# Side-chain changes in a minibinder against a response regulatory domain-containing protein

The target is a response regulatory domain-containing protein.

Target sequence: MSSSIEHKTKRLLVVDDEYFNFEMLKAALASKFDVSYADSGQSCLASAIASPPDIILLDVCMPGLDGYDTCRMLKHTPETKNIPVVMVSGLESPSEKQAGFDAGCNAYVVKPFSVGALLEEINTVF

Starting binder: PPDLLAGLSPEERRIDRRIRRRLIRKARRKVRRLKRQPDAGSRAARKKIIWYEQFTNFYKLLL

The two are predicted to dock like this:
Amino acid sequence: MSSSIEHKTKRLLVVDDEYFNFEMLKAALASKFDVSYADSGQSCLASAIASPPDIILLDVCMPGLDGYDTCRMLKHTPETKNIPVVMVSGLESPSEKQAGFDAGCNAYVVKPFSVGALLEEINTVF
Amino acid sequence: PPDLLAGLSPEERRIDRRIRRRLIRKARRKVRRLKRQPDAGSRAARKKIIWYEQFTNFYKLLL
């Protein structure tokens, strides 16, 4: 849920190498968030430094720099370390989830999920 | 099965009908493509198919 400050829409960055995943999430979340997009871990870090979001939704399974590495970089970078990270993944084993928390994520949401379930997890990190 | 609209305010349910229809069509194309791939039966592919179908159903409930 957005804060009690009615004039400020929270900014949410979707990080996913598949553009359609961003389109689905943007359409579902746009009523509550100003939704932006990064298509890689590297572009995520650059975007978060240049224009810090209030929260990052980070896909784990990306080619090149994966979500675990991206989260570690975000949490070790002074400009971005305090931005909440919600990992989104089809990887559901306890060890895969623990790897996300070890990398510094604030919540971990397993695909497939509903929009309502995603919003509940997002709210846990504010 | 969980209520796909649970936890959404009336404001969060307002998505333009044309956008919803476009997203449904794109999701269905993605599912068809996944079903034609050599690894269509894998756990990873089945989970993606379910995820796209959940979004299809979510957007259909708003129509």
């Amino acid at each position: 849920m957005s804060s009690s400050i009615e004039h400020k829409t929270k900014r949410l960055l979707v990080v996913d190498d598949e553009y359609f995943n961003f389109e689905m999430l943007k359409a579902a979340l746009a009523s509550k968030f100003d939704v932006s997009y990064a298509d890689s871990g590297q572009s995520c870090l650059a975007s978060a430094i240049a224009s810090p979001p209030d929260i990052i939704l980070l896909d784990v399974c990306m080619p090149g720099l994966d979500g675990y590495d991206t989260c570690r970089m975000l949490k070790h970078t002074p400009e971005t370390k305090n931005i909440p990270v919600v990992m989104v993944s089809g990887l559901e084993s306890p060890s895969e989830k623990q790897a996300g928390f070890d990398a510094g994520c604030n919540a971990y949401v397993v695909k497939p999920f509903s929009v309502g379930a995603l919003l509940e997890e997002i709210n846990t990190v504010f | 099965p969980p209520d796909l609209l649970a936890g959404l305010s009336p404001e969060e349910r307002r998505i333009d009908r044309r956008i919803r229809r476009r997203l449904i069509r794109k999701a269905r194309r993605k599912v068809r493509r996944l079903k034609r791939q050599p690894d269509a039966g894998s756990r990873a592919a089945r989970k993606k198919i379910i995820w796209y179908e959940q979004f299809t159903n979510f957007y259909k409930l708003l129509l």

Every structure and binding outcome here is computed, with nothing measured in the lab.

## Round 1: E12F

Changing the binder's loop residue E12 to phenylalanine gives a poorer predicted binder than the starting design. A negative charge becomes an aromatic ring, but neither version docks reliably, so contacts cannot explain the drop. The starting design remains the current lead.

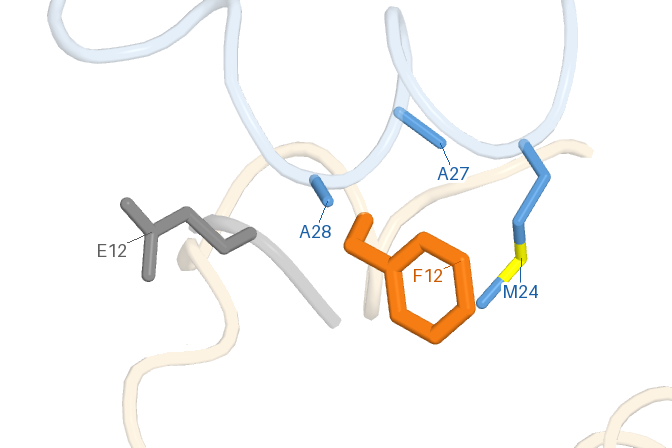
E12F near target M24, A27 and A28, with the old binder overlaid on the new pose, the old side chain gray, the new one orange and target residues blue. Throughout, dashed lines are the polar contacts of just the one model drawn; the text counts only contacts that most of the models share.

## Round 2: Y52F

Y52F, in the binder's second helix, also makes a poorer predicted binder and is dropped. Only a hydroxyl is removed, but with no dependable pose for either design, its role is unclear.

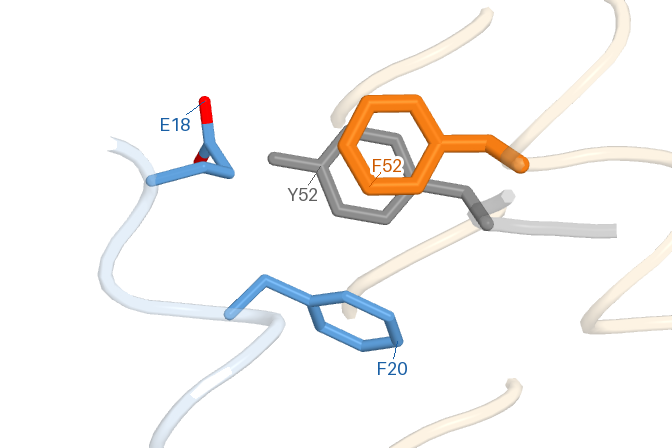
Y52F beside target E18 and F20, with the old binder overlaid on the new pose.

## Round 3: W51I

With W51I in the same helix, the design is a poorer predicted binder than the current lead. Isoleucine lacks tryptophan's broad ring and hydrogen-bond donor. Either could matter, though both designs are placed too uncertainly to tell.

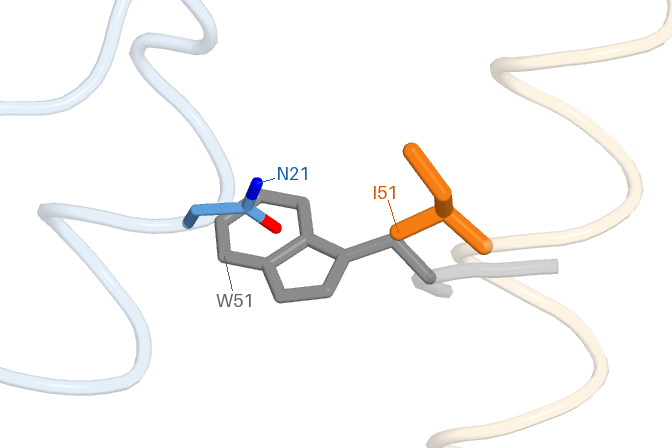
W51I near target N21, with the old binder overlaid on the new pose.

## Round 4: F55V

F55V, also in helix 2, yields a poorer predicted binder and is set aside. Valine offers less nonpolar surface and suits a helix less well, but without a reliable pose these are only possible causes.

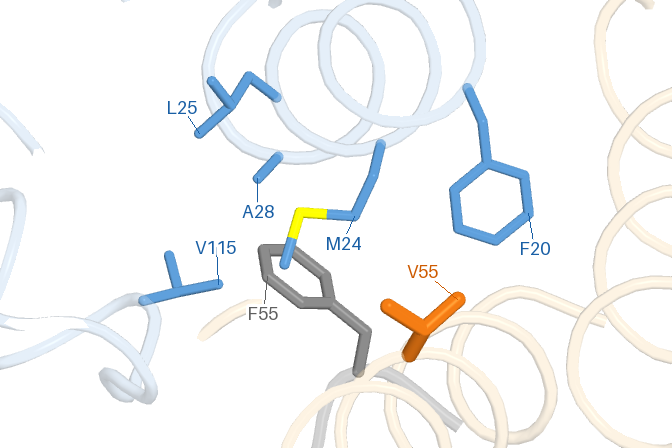
F55V among target F20, M24, L25, A28 and V115.

## Round 5: I15L

The loop change I15L leaves predicted binding about the same, so the current lead stays. The two side chains match in size and differ in branching, and neither gives a settled pose.

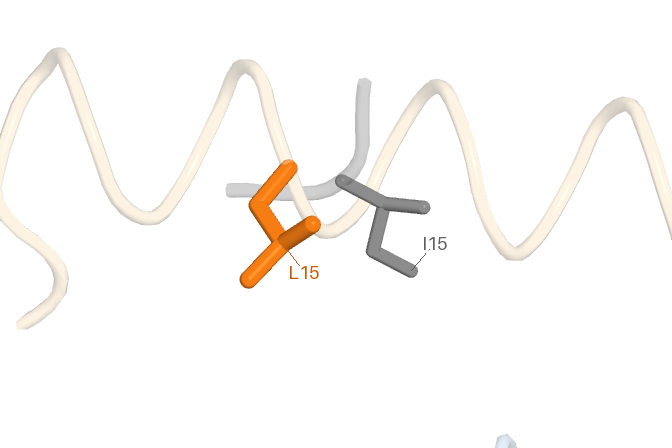
I15L with the old binder overlaid on the new pose and no target residue close enough to draw.

## Round 6: L4H

L4H, in the loop near the binder's N terminus, produces a comparable predicted binder and is not kept. The current lead has no reliable placement, while in the variant the more polar H4 just grazes target S31, apparently to little effect.

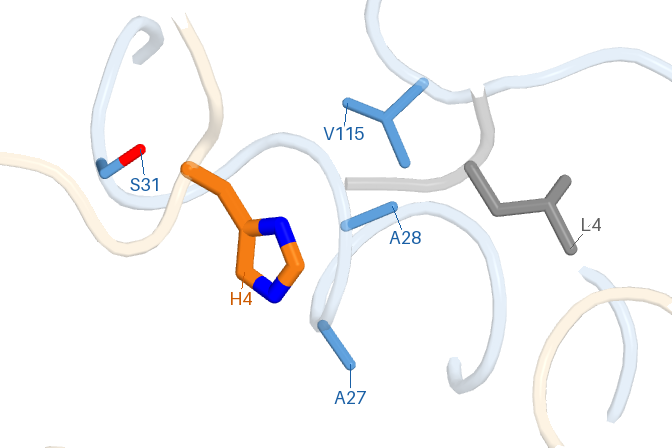
L4H near target A27, A28, S31 and V115, with the old binder overlaid on the new pose.

## Round 7: F55L

A poorer predicted binder results from F55L, and the current lead stands. Neither design docks convincingly. Leucine is comfortable in helices, so its shared decline with valine suggests that the loss of size or aromatic character is the problem.

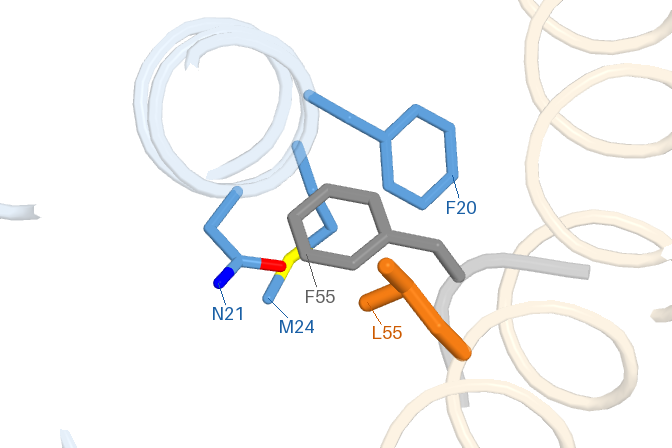
F55L near target F20, N21 and M24, with the old binder overlaid on the new pose.

## Round 8: F55W

F55W makes a far better predicted binder and becomes the current lead. Where the phenylalanine version has no dependable pose, W55 nestles against target M24, L25, A28 and V115.

These helical residues form a nonpolar patch. The larger indole plausibly spans it well enough to anchor the binder, a reading that also fits the poorer results with the smaller valine and leucine.

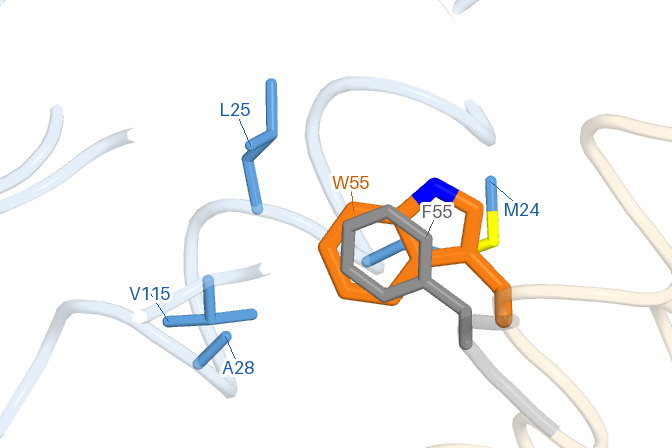
F55W with target M24, L25, A28 and V115.

## Round 9: A6R

Adding the loop change A6R to the W55 design gives neither a better nor a poorer predicted binder, and it is left out. Both alanine and arginine merely brush target G116, so the new charge finds no evident partner. Binder F58 gains contact with target A28, without a net benefit.

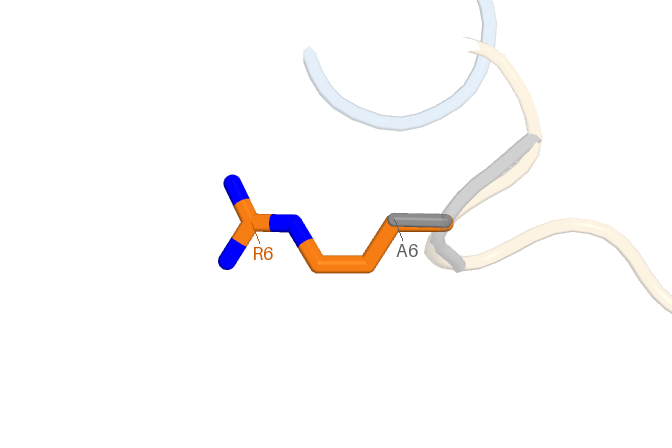
A6R, with no target residue near enough to draw.

## Round 10: I15W

With I15W, the design is a far poorer predicted binder. In the current lead, loop residue I15 rests against target A27, whereas the variant loses its reliable pose altogether. The bulky ring probably does not fit against that target helix, and isoleucine stays.

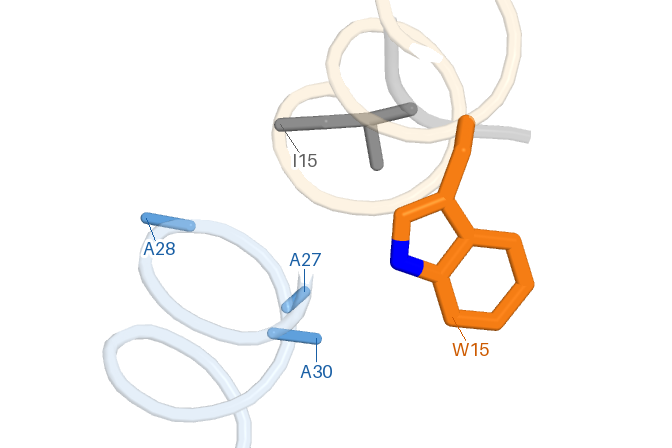
I15W overlaid on the earlier design's pose, beside target A27, A28 and A30.

## Round 11: A27I

Changing the binder's own A27, in helix 1, to isoleucine gives a far poorer predicted binder and is rejected. Alanine sits against target F20, and isoleucine reaches both F20 and M24.

Contacts shift elsewhere too. Binder W51 loses its hydrogen bond to target N21 and gains packing with target M24, binder Y52 bonds to N21 instead, and binder R43 forms a salt bridge with target E92. The branched side chain may be nudging the helices out of a better fit, at a cost the new contacts do not repay.

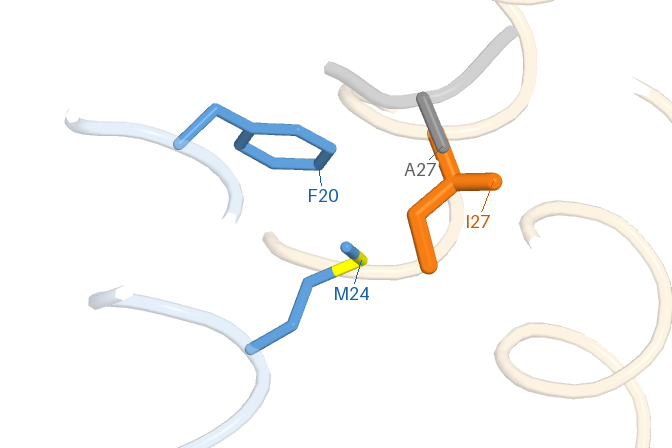
Binder A27I beside target F20 and M24.

## Round 12: A27W

A27W likewise makes a far poorer predicted binder than the current lead. Alanine's contact with target F20 gives way to a complex with no trustworthy placement, suggesting that the space beside that ring cannot take an indole.

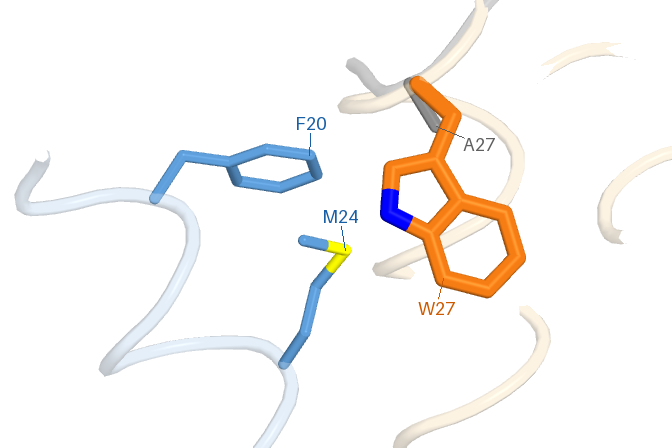
Binder A27W overlaid on the earlier design's pose, near target F20 and M24.

## Round 13: E12T

The loop change E12T leaves a far poorer predicted binder, so glutamate is retained. E12 lies against target K32 and L119 and forms a salt bridge with K32. The shorter, neutral threonine instead touches target A28 and hydrogen-bonds to target S31, while binder F58 also picks up A28. Losing the charge pair and its surrounding packing is the likely cost.

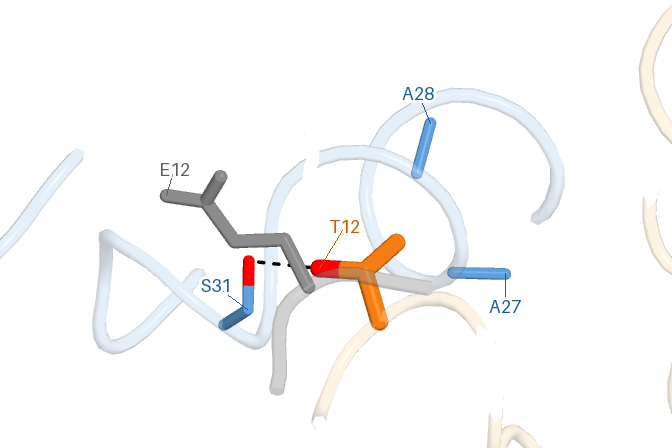
E12T near target A27, A28 and S31, with the old binder overlaid on the new pose.

## Round 14: A27S

A27S is a poorer predicted binder than the current lead, though the drop is less severe than with isoleucine or tryptophan. Serine keeps alanine's contact with target F20. Binder Y52 gains a hydrogen bond to target N21, and binder F58 meets target A28.

A hydroxyl may sit poorly against the nonpolar ring, and serine favors helices less than alanine does. Taken together, the changes at this position suggest it needs to be both small and nonpolar.

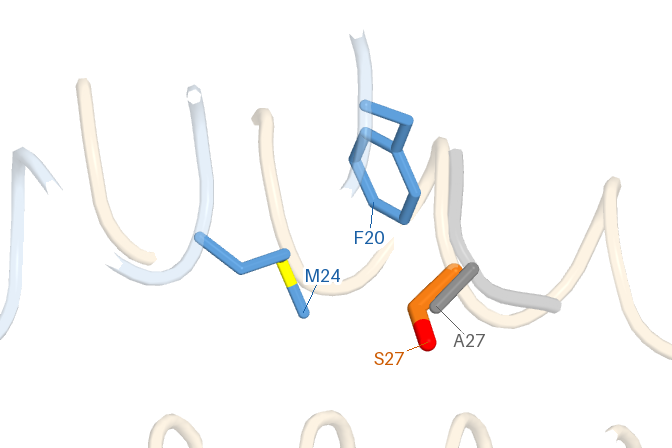
Binder A27S next to target F20 and M24.

## Round 15: Y59F

Y59F, toward the end of helix 2, gives a better predicted binder and joins W55 in the current lead. Tyrosine hydrogen-bonds to the backbone of target M24 and A28 and leans on target A27. Phenylalanine gives up those bonds and packs against target M24 and A27.

Backbone groups in a helix mostly have hydrogen-bond partners already, so the hydroxyl may earn too little to offset its removal from water. A plain ring seems to suit this surface better.

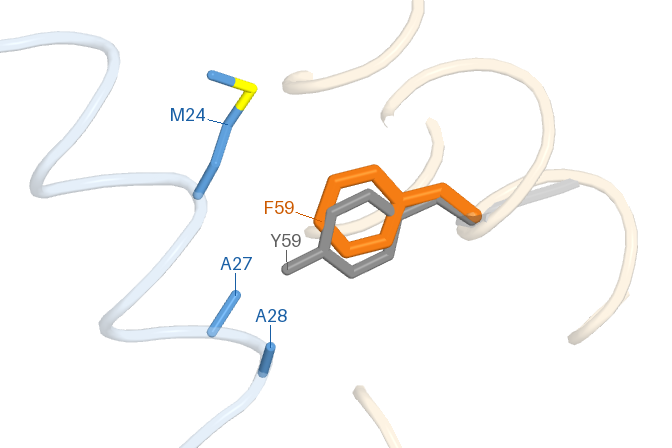
Y59F with target M24, A27 and A28.

## Round 16: R43T

Predicted binding is essentially unchanged by R43T in helix 2, and the change is not carried forward. Arginine only skims target E92, and threonine makes no lasting target contact. Despite the opposite charges, that glancing encounter appears to contribute little.

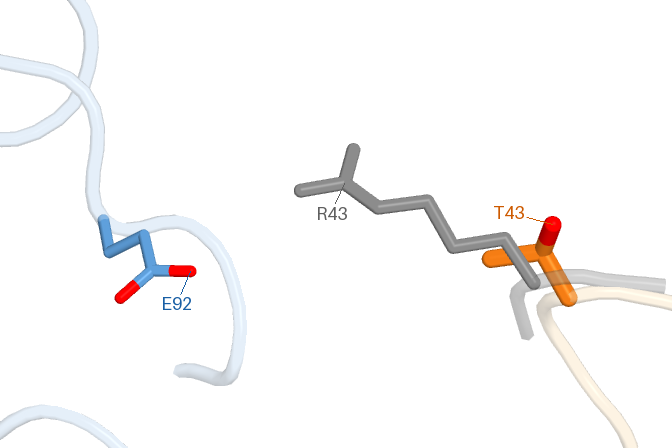
R43T near target E92.

## Round 17: R20L

R20L, in the binder's first helix, produces a better predicted binder and is kept. Neither residue has a stable contact with the target, and binder F59 loses its packing against target A27, so the contacts do not explain the gain. Leucine might steady the binder by easing charge repulsion in an arginine-rich helix, but that is conjecture.

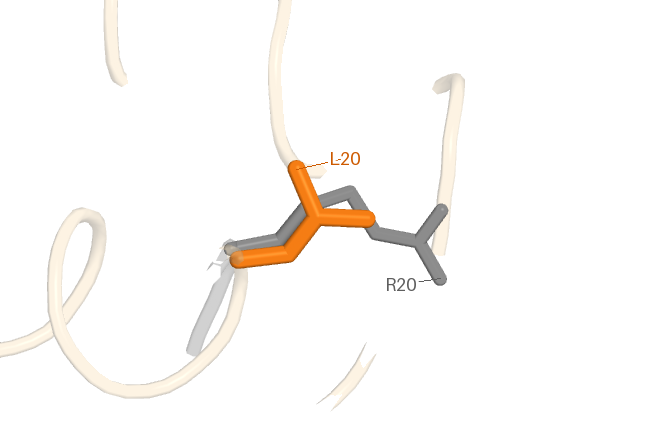
Binder R20L, with no target residue close enough to show.

## The final design and what this target wants

The best design overall carries F55W, Y59F and R20L. It is a far better predicted binder than the start and has a confidently modelled interface.

Final binder: PPDLLAGLSPEERRIDRRILRRLIRKARRKVRRLKRQPDAGSRAARKKIIWYEQWTNFFKLLL

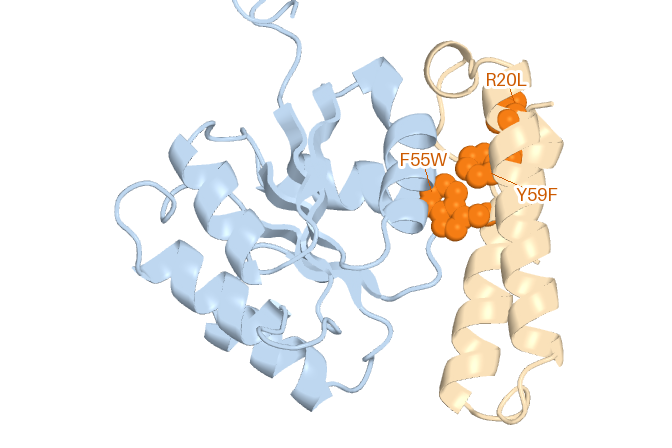
The whole final complex, with the target pale blue, the binder pale orange and the side chains from R20L, F55W and Y59F as orange spheres.

Above all, the predictions favor a large aromatic at binder position 55, where tryptophan covers target M24, L25, A28 and V115. Nonpolar neighbors extend that coverage: binder F59, preferred over tyrosine, meets target M24, while binder L8 and F58 meet target V115.

Around target F20, they favor a small nonpolar residue at binder position 27, with binder L23, K26, K30 and Y52 also packing against that residue. Binder W51 lies against target N21, K111, P112 and F113 and hydrogen-bonds to N21. Both W51 and Y52 look worth keeping, although their replacements are tested only before a reliable pose emerges.

Among polar contacts, the best supported is an acidic residue at binder position 12 facing target K32. The model also pairs binder K26 with target E23 and binder K30 with target E18, while binder K47 and Q54 hydrogen-bond to the backbone of target G90 and F113, respectively. No round tests these other pairings.

The predictions disfavor smaller aliphatic residues at binder position 55, bulk or a hydroxyl at 27, tryptophan at 15 and loss of the glutamate at 12. The changes tried at peripheral positions 4, 6 and 43 make little difference, and extra contacts alone do not guarantee a better predicted binder.